# Mutating a minibinder against an Ignavibacterium album nucleotidyltransferase

The target was a putative nucleotidyltransferase from Ignavibacterium album, possibly a single domain of the protein.

Target sequence: MITNETLNIIIKEVELLSREIFRDNLEKVILFGSYARGDFDSESDIDVAVLLNLEEAALNNYFDEISQVSTDLSLKYGIMISILLVSNKTFYTYKDVLPFYKNFIKEGKVYYGRS

The 76-residue starting binder: MSEEFLKIAMAKERIFMAYKKGISKEVYKLFQELFAAYAAGDKEKVEKLKEELEKEIAKMNEEDRKNLLAILKLVQ

This is the structural model for those sequences.
Amino acid sequence: MITNETLNIIIKEVELLSREIFRDNLEKVILFGSYARGDFDSESDIDVAVLLNLEEAALNNYFDEISQVSTDLSLKYGIMISILLVSNKTFYTYKDVLPFYKNFIKEGKVYYGRS
Amino acid sequence: MSEEFLKIAMAKERIFMAYKKGISKEVYKLFQELFAAYAAGDKEKVEKLKEELEKEIAKMNEEDRKNLLAILKLVQ
């Protein structure tokens, strides 16, 4: 069973690896889904959104590398870690409109934010 | 504000949920390639990727086929 301490460690690892991969383009790392809501079960993924100052067309350039991070961390901790890359433009355009993005604000937990 | 960003945003949510429910990483990656091509305005690549995805989707069970075809319609 995963503890809150282990959850925080996992998300910190996602943040640190994302900072290495995306550098100045990384804006936020947000925990969402059942772990953010607190209604997870033994089959639940840890869902993490990585908000990026990149155009939508550029996100796919990072898919293989992010997929490897997800795989490696999932094996290390024995739990599925799902990482969603989100363009800042898409997020801030639709955060008050589309339910999926509204839920990031309502229920999401921000683990990294640029200043 | 481009309607293509709205379509991509909606499709990305749905395909991410499908991936969590067990569609293959290969199919998920093809959708990411589709979203990138669509965002770039590369209409020829979009059509090629949609054809490739339709072939992969045809191999799936009925529930997954219906779900993924609906997602493809979002980025047409």

The site combined a hydrophobic stretch (Phe32, Leu84, Tyr94, Leu98, Phe100, Tyr101), an acidic pair (Asp45, Asp47) and a helical face running from Glu56 to Thr71. The binder's first helix lay along the hydrophobic stretch and reached the aspartates, while its second covered the helical face.

All structures were predicted, and every binding outcome was computed from them, not measured. Each trial mutated the incumbent, the best binder up to that point.

## Trial 1: Met10Arg and Glu13Asp

Met10Arg with Glu13Asp was predicted to be much weaker than the incumbent. In the binder's first helix, Met10 had grazed the target's Leu98 and Glu13 had rested against Phe100. The variant could not be placed reliably. Either a new charge beside the leucine or a shorter reach toward the ring might have been responsible.

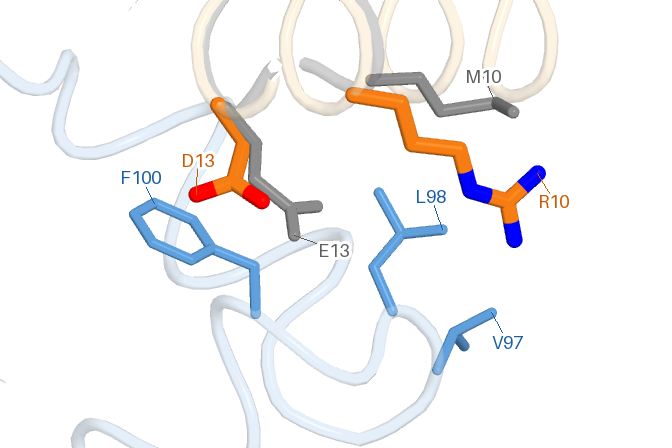
Met10Arg and Glu13Asp on the earlier pose, with old side chains gray, new ones orange, and target Val97, Leu98 and Phe100 blue. Throughout, dashed lines are the polar contacts of just the one model drawn; only those that persist from model to model count as bonds in the text.

## Trial 2: Leu6Lys and Lys20Arg

The Leu6Lys, Lys20Arg variant was predicted to bind far worse. Leu6 had lain against the target's Tyr94 and Leu98, while Lys20 had touched Asp45 and formed a salt bridge with Asp47. No convincing complex emerged. Lysine seemed ill suited to the hydrophobic surroundings of position 6, but this pair could not apportion the blame.

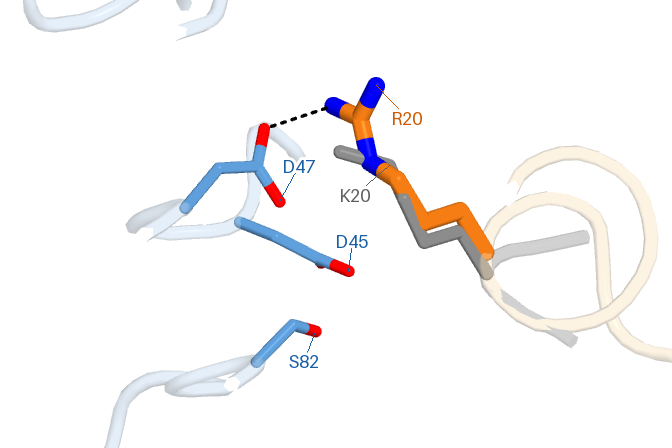
Lys20Arg beside target Asp45, Asp47 and Ser82.

## Trial 3: Phe5Lys and Glu13Leu

With Phe5Lys and Glu13Leu, the modelled binder engaged the target far less strongly than the incumbent did. Phe5, early in the first helix, had leaned on the target's Lys89 and Tyr94, and the variant's placement was uncertain. Lys5 may have been repelled by Lys89, or branched Leu13 may have fitted poorly against Phe100.

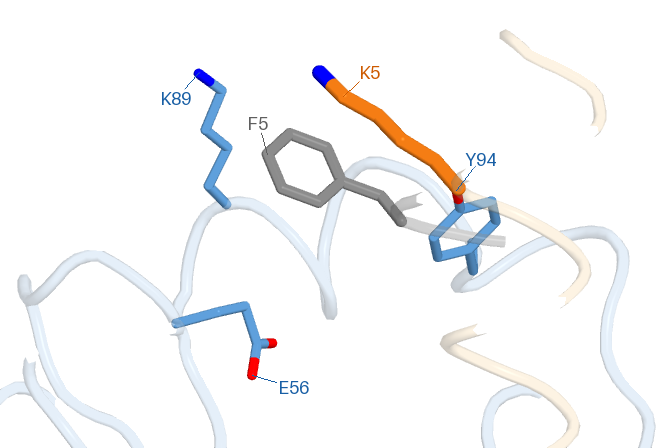
Phe5Lys near target Glu56, Lys89 and Tyr94.

## Trial 4: Glu13Tyr

Under Glu13Tyr, interaction with the target was predicted to be strongly disfavored. An aromatic ring might have seemed a natural partner for the target's Phe100, yet no dependable pose was found. The spot perhaps needed glutamate's particular shape or charge.

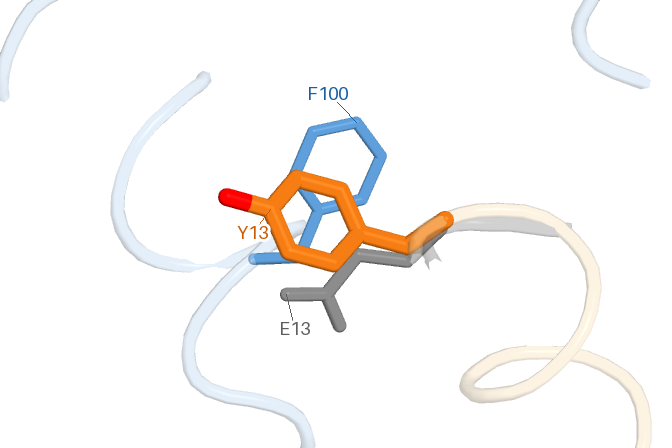
Glu13Tyr next to target Phe100.

## Trial 5: Ala9Val and Phe16Leu

Taking the incumbent as reference, Ala9Val with Phe16Leu came out far worse in prediction. Ala9 had sat against the target's Tyr101, and Phe16 had spanned Phe32, Ser82 and Leu84. The variant had no well-defined placement. Valine may have crowded the first spot, or leucine underfilled the second.

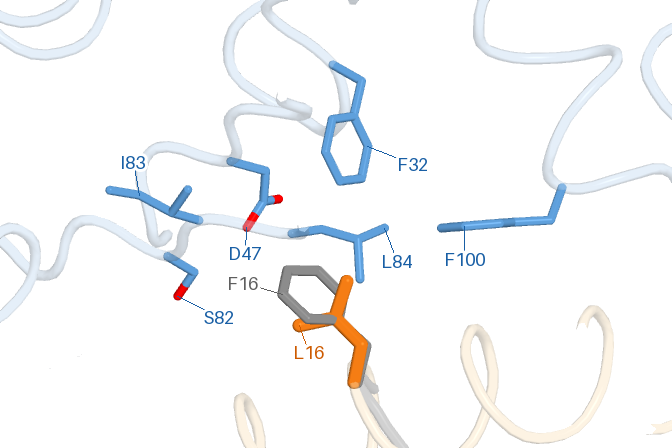
Phe16Leu laid onto the earlier pose among target Phe32, Ser82, Leu84 and Phe100.

## Trial 6: Lys20Arg

Lys20Arg alone was predicted to be much weaker than the incumbent. It kept the positive charge facing the target's Asp45 and Asp47, but the complex was no longer modelled with confidence. Lysine's compact amine presumably fitted where a broad guanidinium did not. This mutation could by itself have accounted for trial 2.

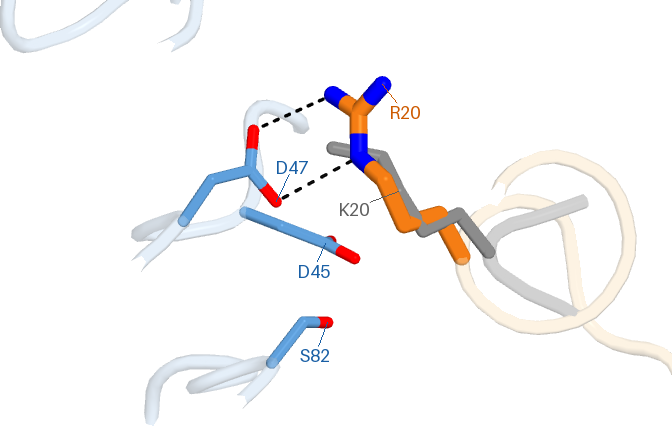
Lys20Arg with target Asp45, Asp47 and Ser82.

## Trial 7: Lys12Arg and Val75Leu

The Lys12Arg, Val75Leu variant was predicted to bind far better and became the incumbent. In the first helix, Lys12 had made a salt bridge to the target's Glu56 and a hydrogen bond to the Leu85 backbone. Arg12 kept only the bridge. The binder also lost Leu6's backbone hydrogen bond to Tyr94 and Ile8's contact with Glu56. Position 75, in the binder's tail, made no lasting target contact in either form.

These contacts did not explain the gain. Arginine can pair with a carboxylate through two nitrogens, which may have helped, but neither mutation was tested alone.

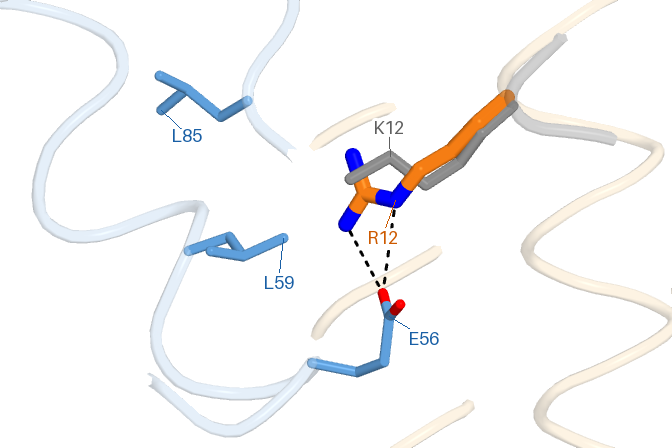
Lys12Arg near target Glu56, Leu59 and Leu85.

## Trial 8: Glu13Asp

In the model, the Glu13Asp binder engaged the target far less strongly than the incumbent did. Aspartate preserved the charge but removed a methylene from the side chain lying on the target's Phe100, and the pose became unreliable. Together with the tyrosine result, this suggested that glutamate's length and flexibility mattered.

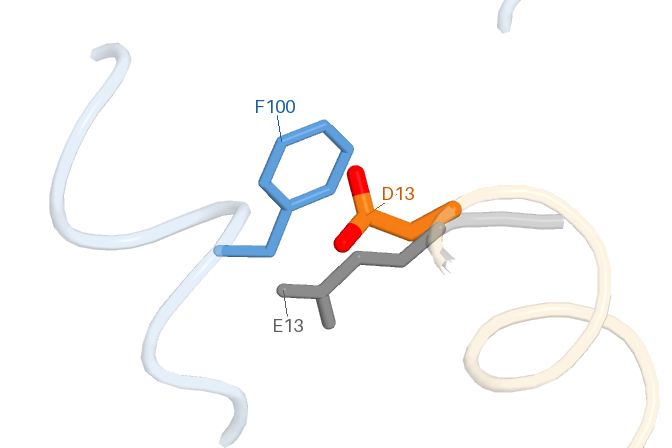
Glu13Asp laid onto the earlier pose beside target Phe100.

## Trial 9: Ala9Trp and Lys20Asn

Ala9Trp with Lys20Asn was predicted to disfavor the interaction sharply, and it gave no credible complex. Tryptophan added great bulk where alanine had met the target's Tyr101, while short, neutral asparagine could not make lysine's salt bridge to Asp47. Either might have sufficed.

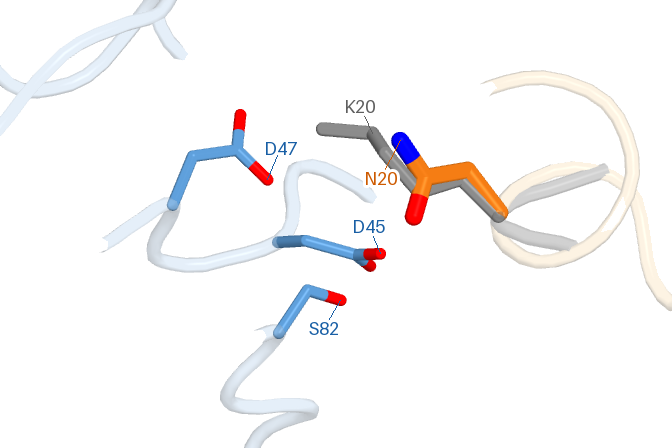
Lys20Asn laid onto the earlier pose near target Asp45, Asp47 and Ser82.

## Trial 10: Glu33Met and Tyr38Phe

Measured against the incumbent's prediction, Glu33Met with Tyr38Phe came out better, and both were carried forward. These positions lay in the binder's second helix. Residue 33 only brushed the target's Asn60 before and after, and residue 38 had no consistent target contact, so the contacts offered no explanation. Removing an acid near the target's acidic helix, or improving the binder's own packing, may have contributed.

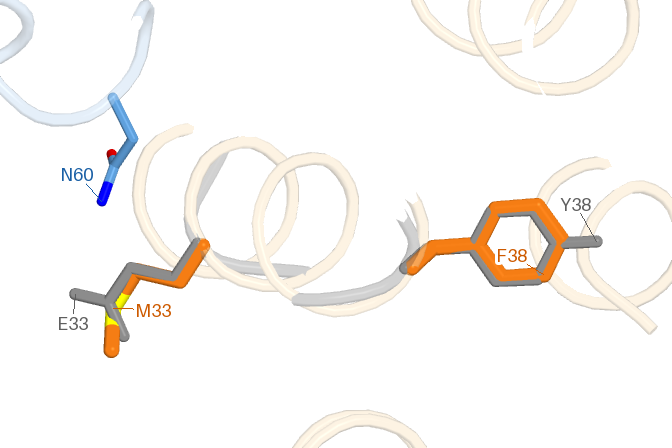
Glu33Met and Tyr38Phe, with target Asn60.

## Trial 11: Ala39Val

Ala39Val was predicted to be much weaker than the incumbent. Ala39, in the second helix, had nestled against the target's Glu56 and Ala57, and with valine the binder found no trustworthy placement. The branched side chain probably held the two helices apart.

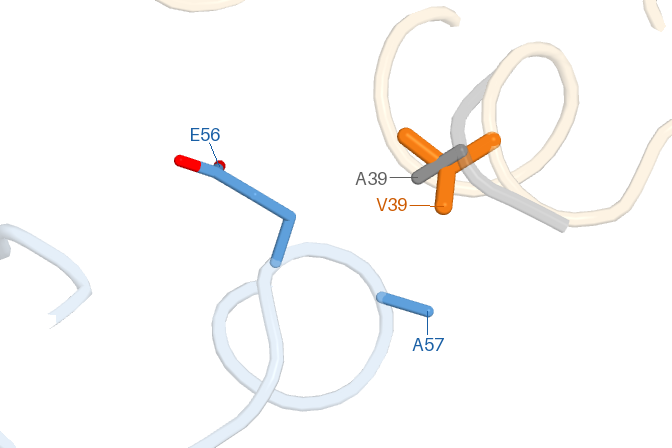
Ala39Val facing target Glu56 and Ala57.

## Trial 12: Ala39Gln

The Ala39Gln variant was also predicted to bind far worse, with its pose again unresolved. Glutamine is polar, flexible and comfortable in helices, so its sharing valine's fate pointed to a simple lack of room against the target's Glu56 and Ala57.

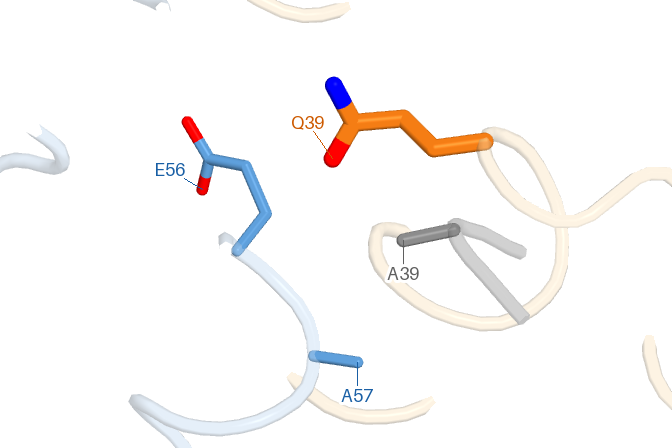
Ala39Gln beside target Glu56 and Ala57.

## Trial 13: Lys25Asn

The Lys25Asn binder was computed to engage the target far less strongly than the incumbent did. Lys25, near the start of the second helix, had hydrogen-bonded to the target's Ser67, which asparagine merely skimmed. The shorter side chain apparently lacked the reach, and losing a positive charge may have added to the cost.

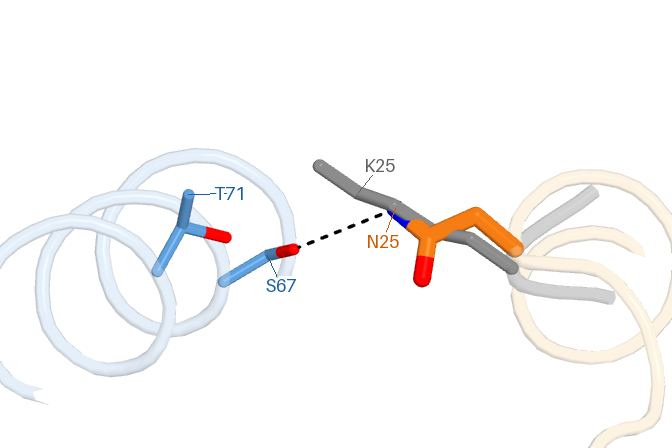
Lys25Asn near target Ser67 and Thr71.

## Trial 14: Lys20Tyr and Ala36Leu

Under Lys20Tyr and Ala36Leu, the predicted interaction was heavily disfavored, and the binder's position was left in doubt. Tyrosine removed the charge that had paired with the target's Asp47. Leucine enlarged a second-helix residue that had sat against Ala57 and may have clashed, though its effect was not isolated.

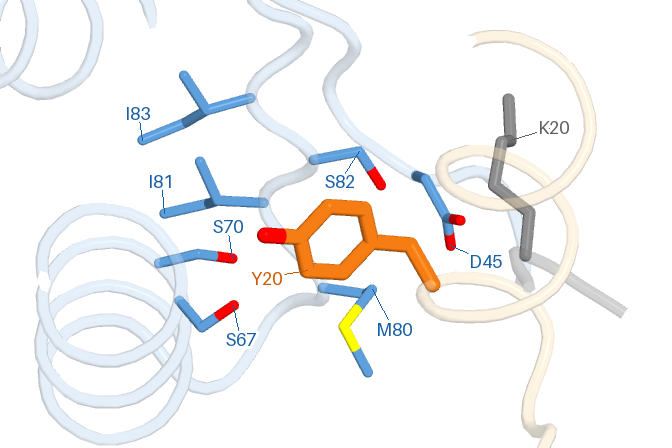
Lys20Tyr with target residues including Asp45, Ser67, Met80 and Ser82.

## Trial 15: Ile8His

Relative to the incumbent, Ile8His came out far worse in prediction. Ile8, in the first helix, had rested on the target's Glu56, whereas histidine only grazed Tyr94 in a shifted pose. The binder's Phe5 moved from Glu56 to Thr93 and Tyr94, Leu6 traded Tyr94 for Val97, and Ser2 lost its backbone hydrogen bond to Tyr94. Isoleucine had seemingly helped keep this end of the helix seated.

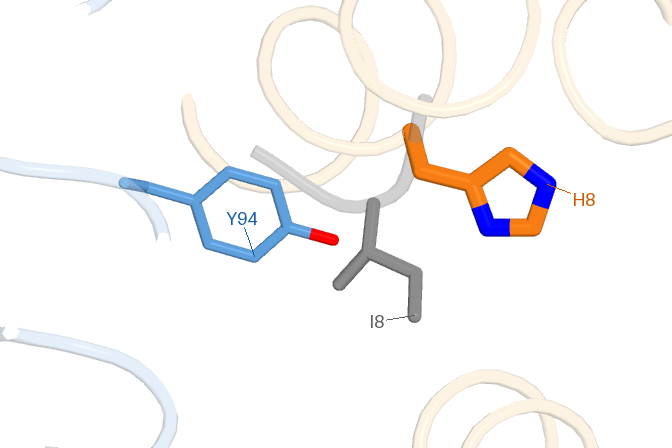
Ile8His near target Tyr94, with the old binder laid onto the new pose.

## Trial 16: Phe5Leu

Phe5Leu was predicted to be stronger than the incumbent and replaced it. Phe5 had by then been resting on the target's Glu56; leucine kept that contact and added Lys89. A smaller aliphatic group may have fitted better between the hydrocarbon stems of those charged residues.

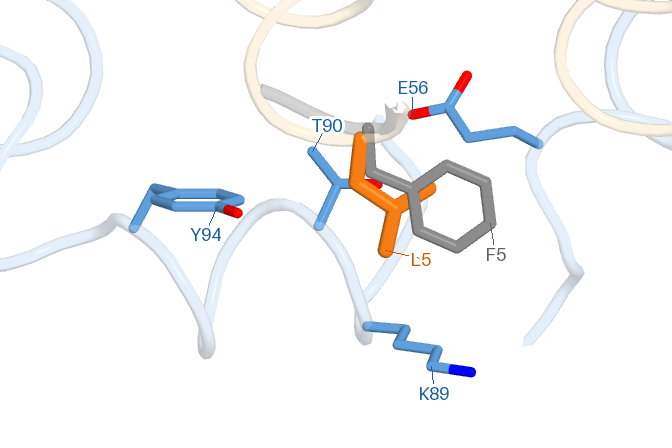
Phe5Leu among target Glu56, Lys89, Thr90 and Tyr94.

## The final design

The best design carried Phe5Leu, Lys12Arg, Glu33Met, Tyr38Phe and Val75Leu. It was predicted to bind far better than the starting binder, with a confidently modelled interface.

Final sequence: MSEELLKIAMARERIFMAYKKGISKEVYKLFQMLFAAFAAGDKEKVEKLKEELEKEIAKMNEEDRKNLLAILKLLQ

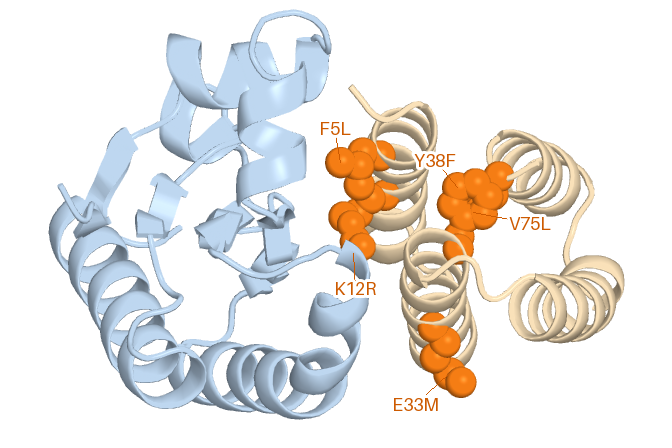
The final complex, with the target pale blue, the binder pale orange and the mutated side chains as orange spheres.

## What this target wants from a binder

Along the binder's first helix, the predictions favored aliphatic Leu5 and Ile8 against the target's Glu56, glutamate at 13 against Phe100, and lysine at 20 for Asp47. Arg12, bridging to Glu56 and touching Leu84, was favored in company with Leu75. Leu6, Ala9 and Phe16 covered the hydrophobic stretch, although they were only ever changed alongside other residues.

On the second helix, the predictions favored a small Ala39, lysine over asparagine at 25, and Met33 with Phe38 as a pair. Ala36 also met the target's Ala57. Tyr28, Lys29 and Gln32 surrounded Phe63, with Lys29 bridging to Asp64, but these three went untested.

The predictions argued against extra bulk at 39, histidine at 8 and tyrosine at 13. They also warned against trusting charge alone, since Glu13Asp and Lys20Arg each preserved it and still lowered predicted binding sharply.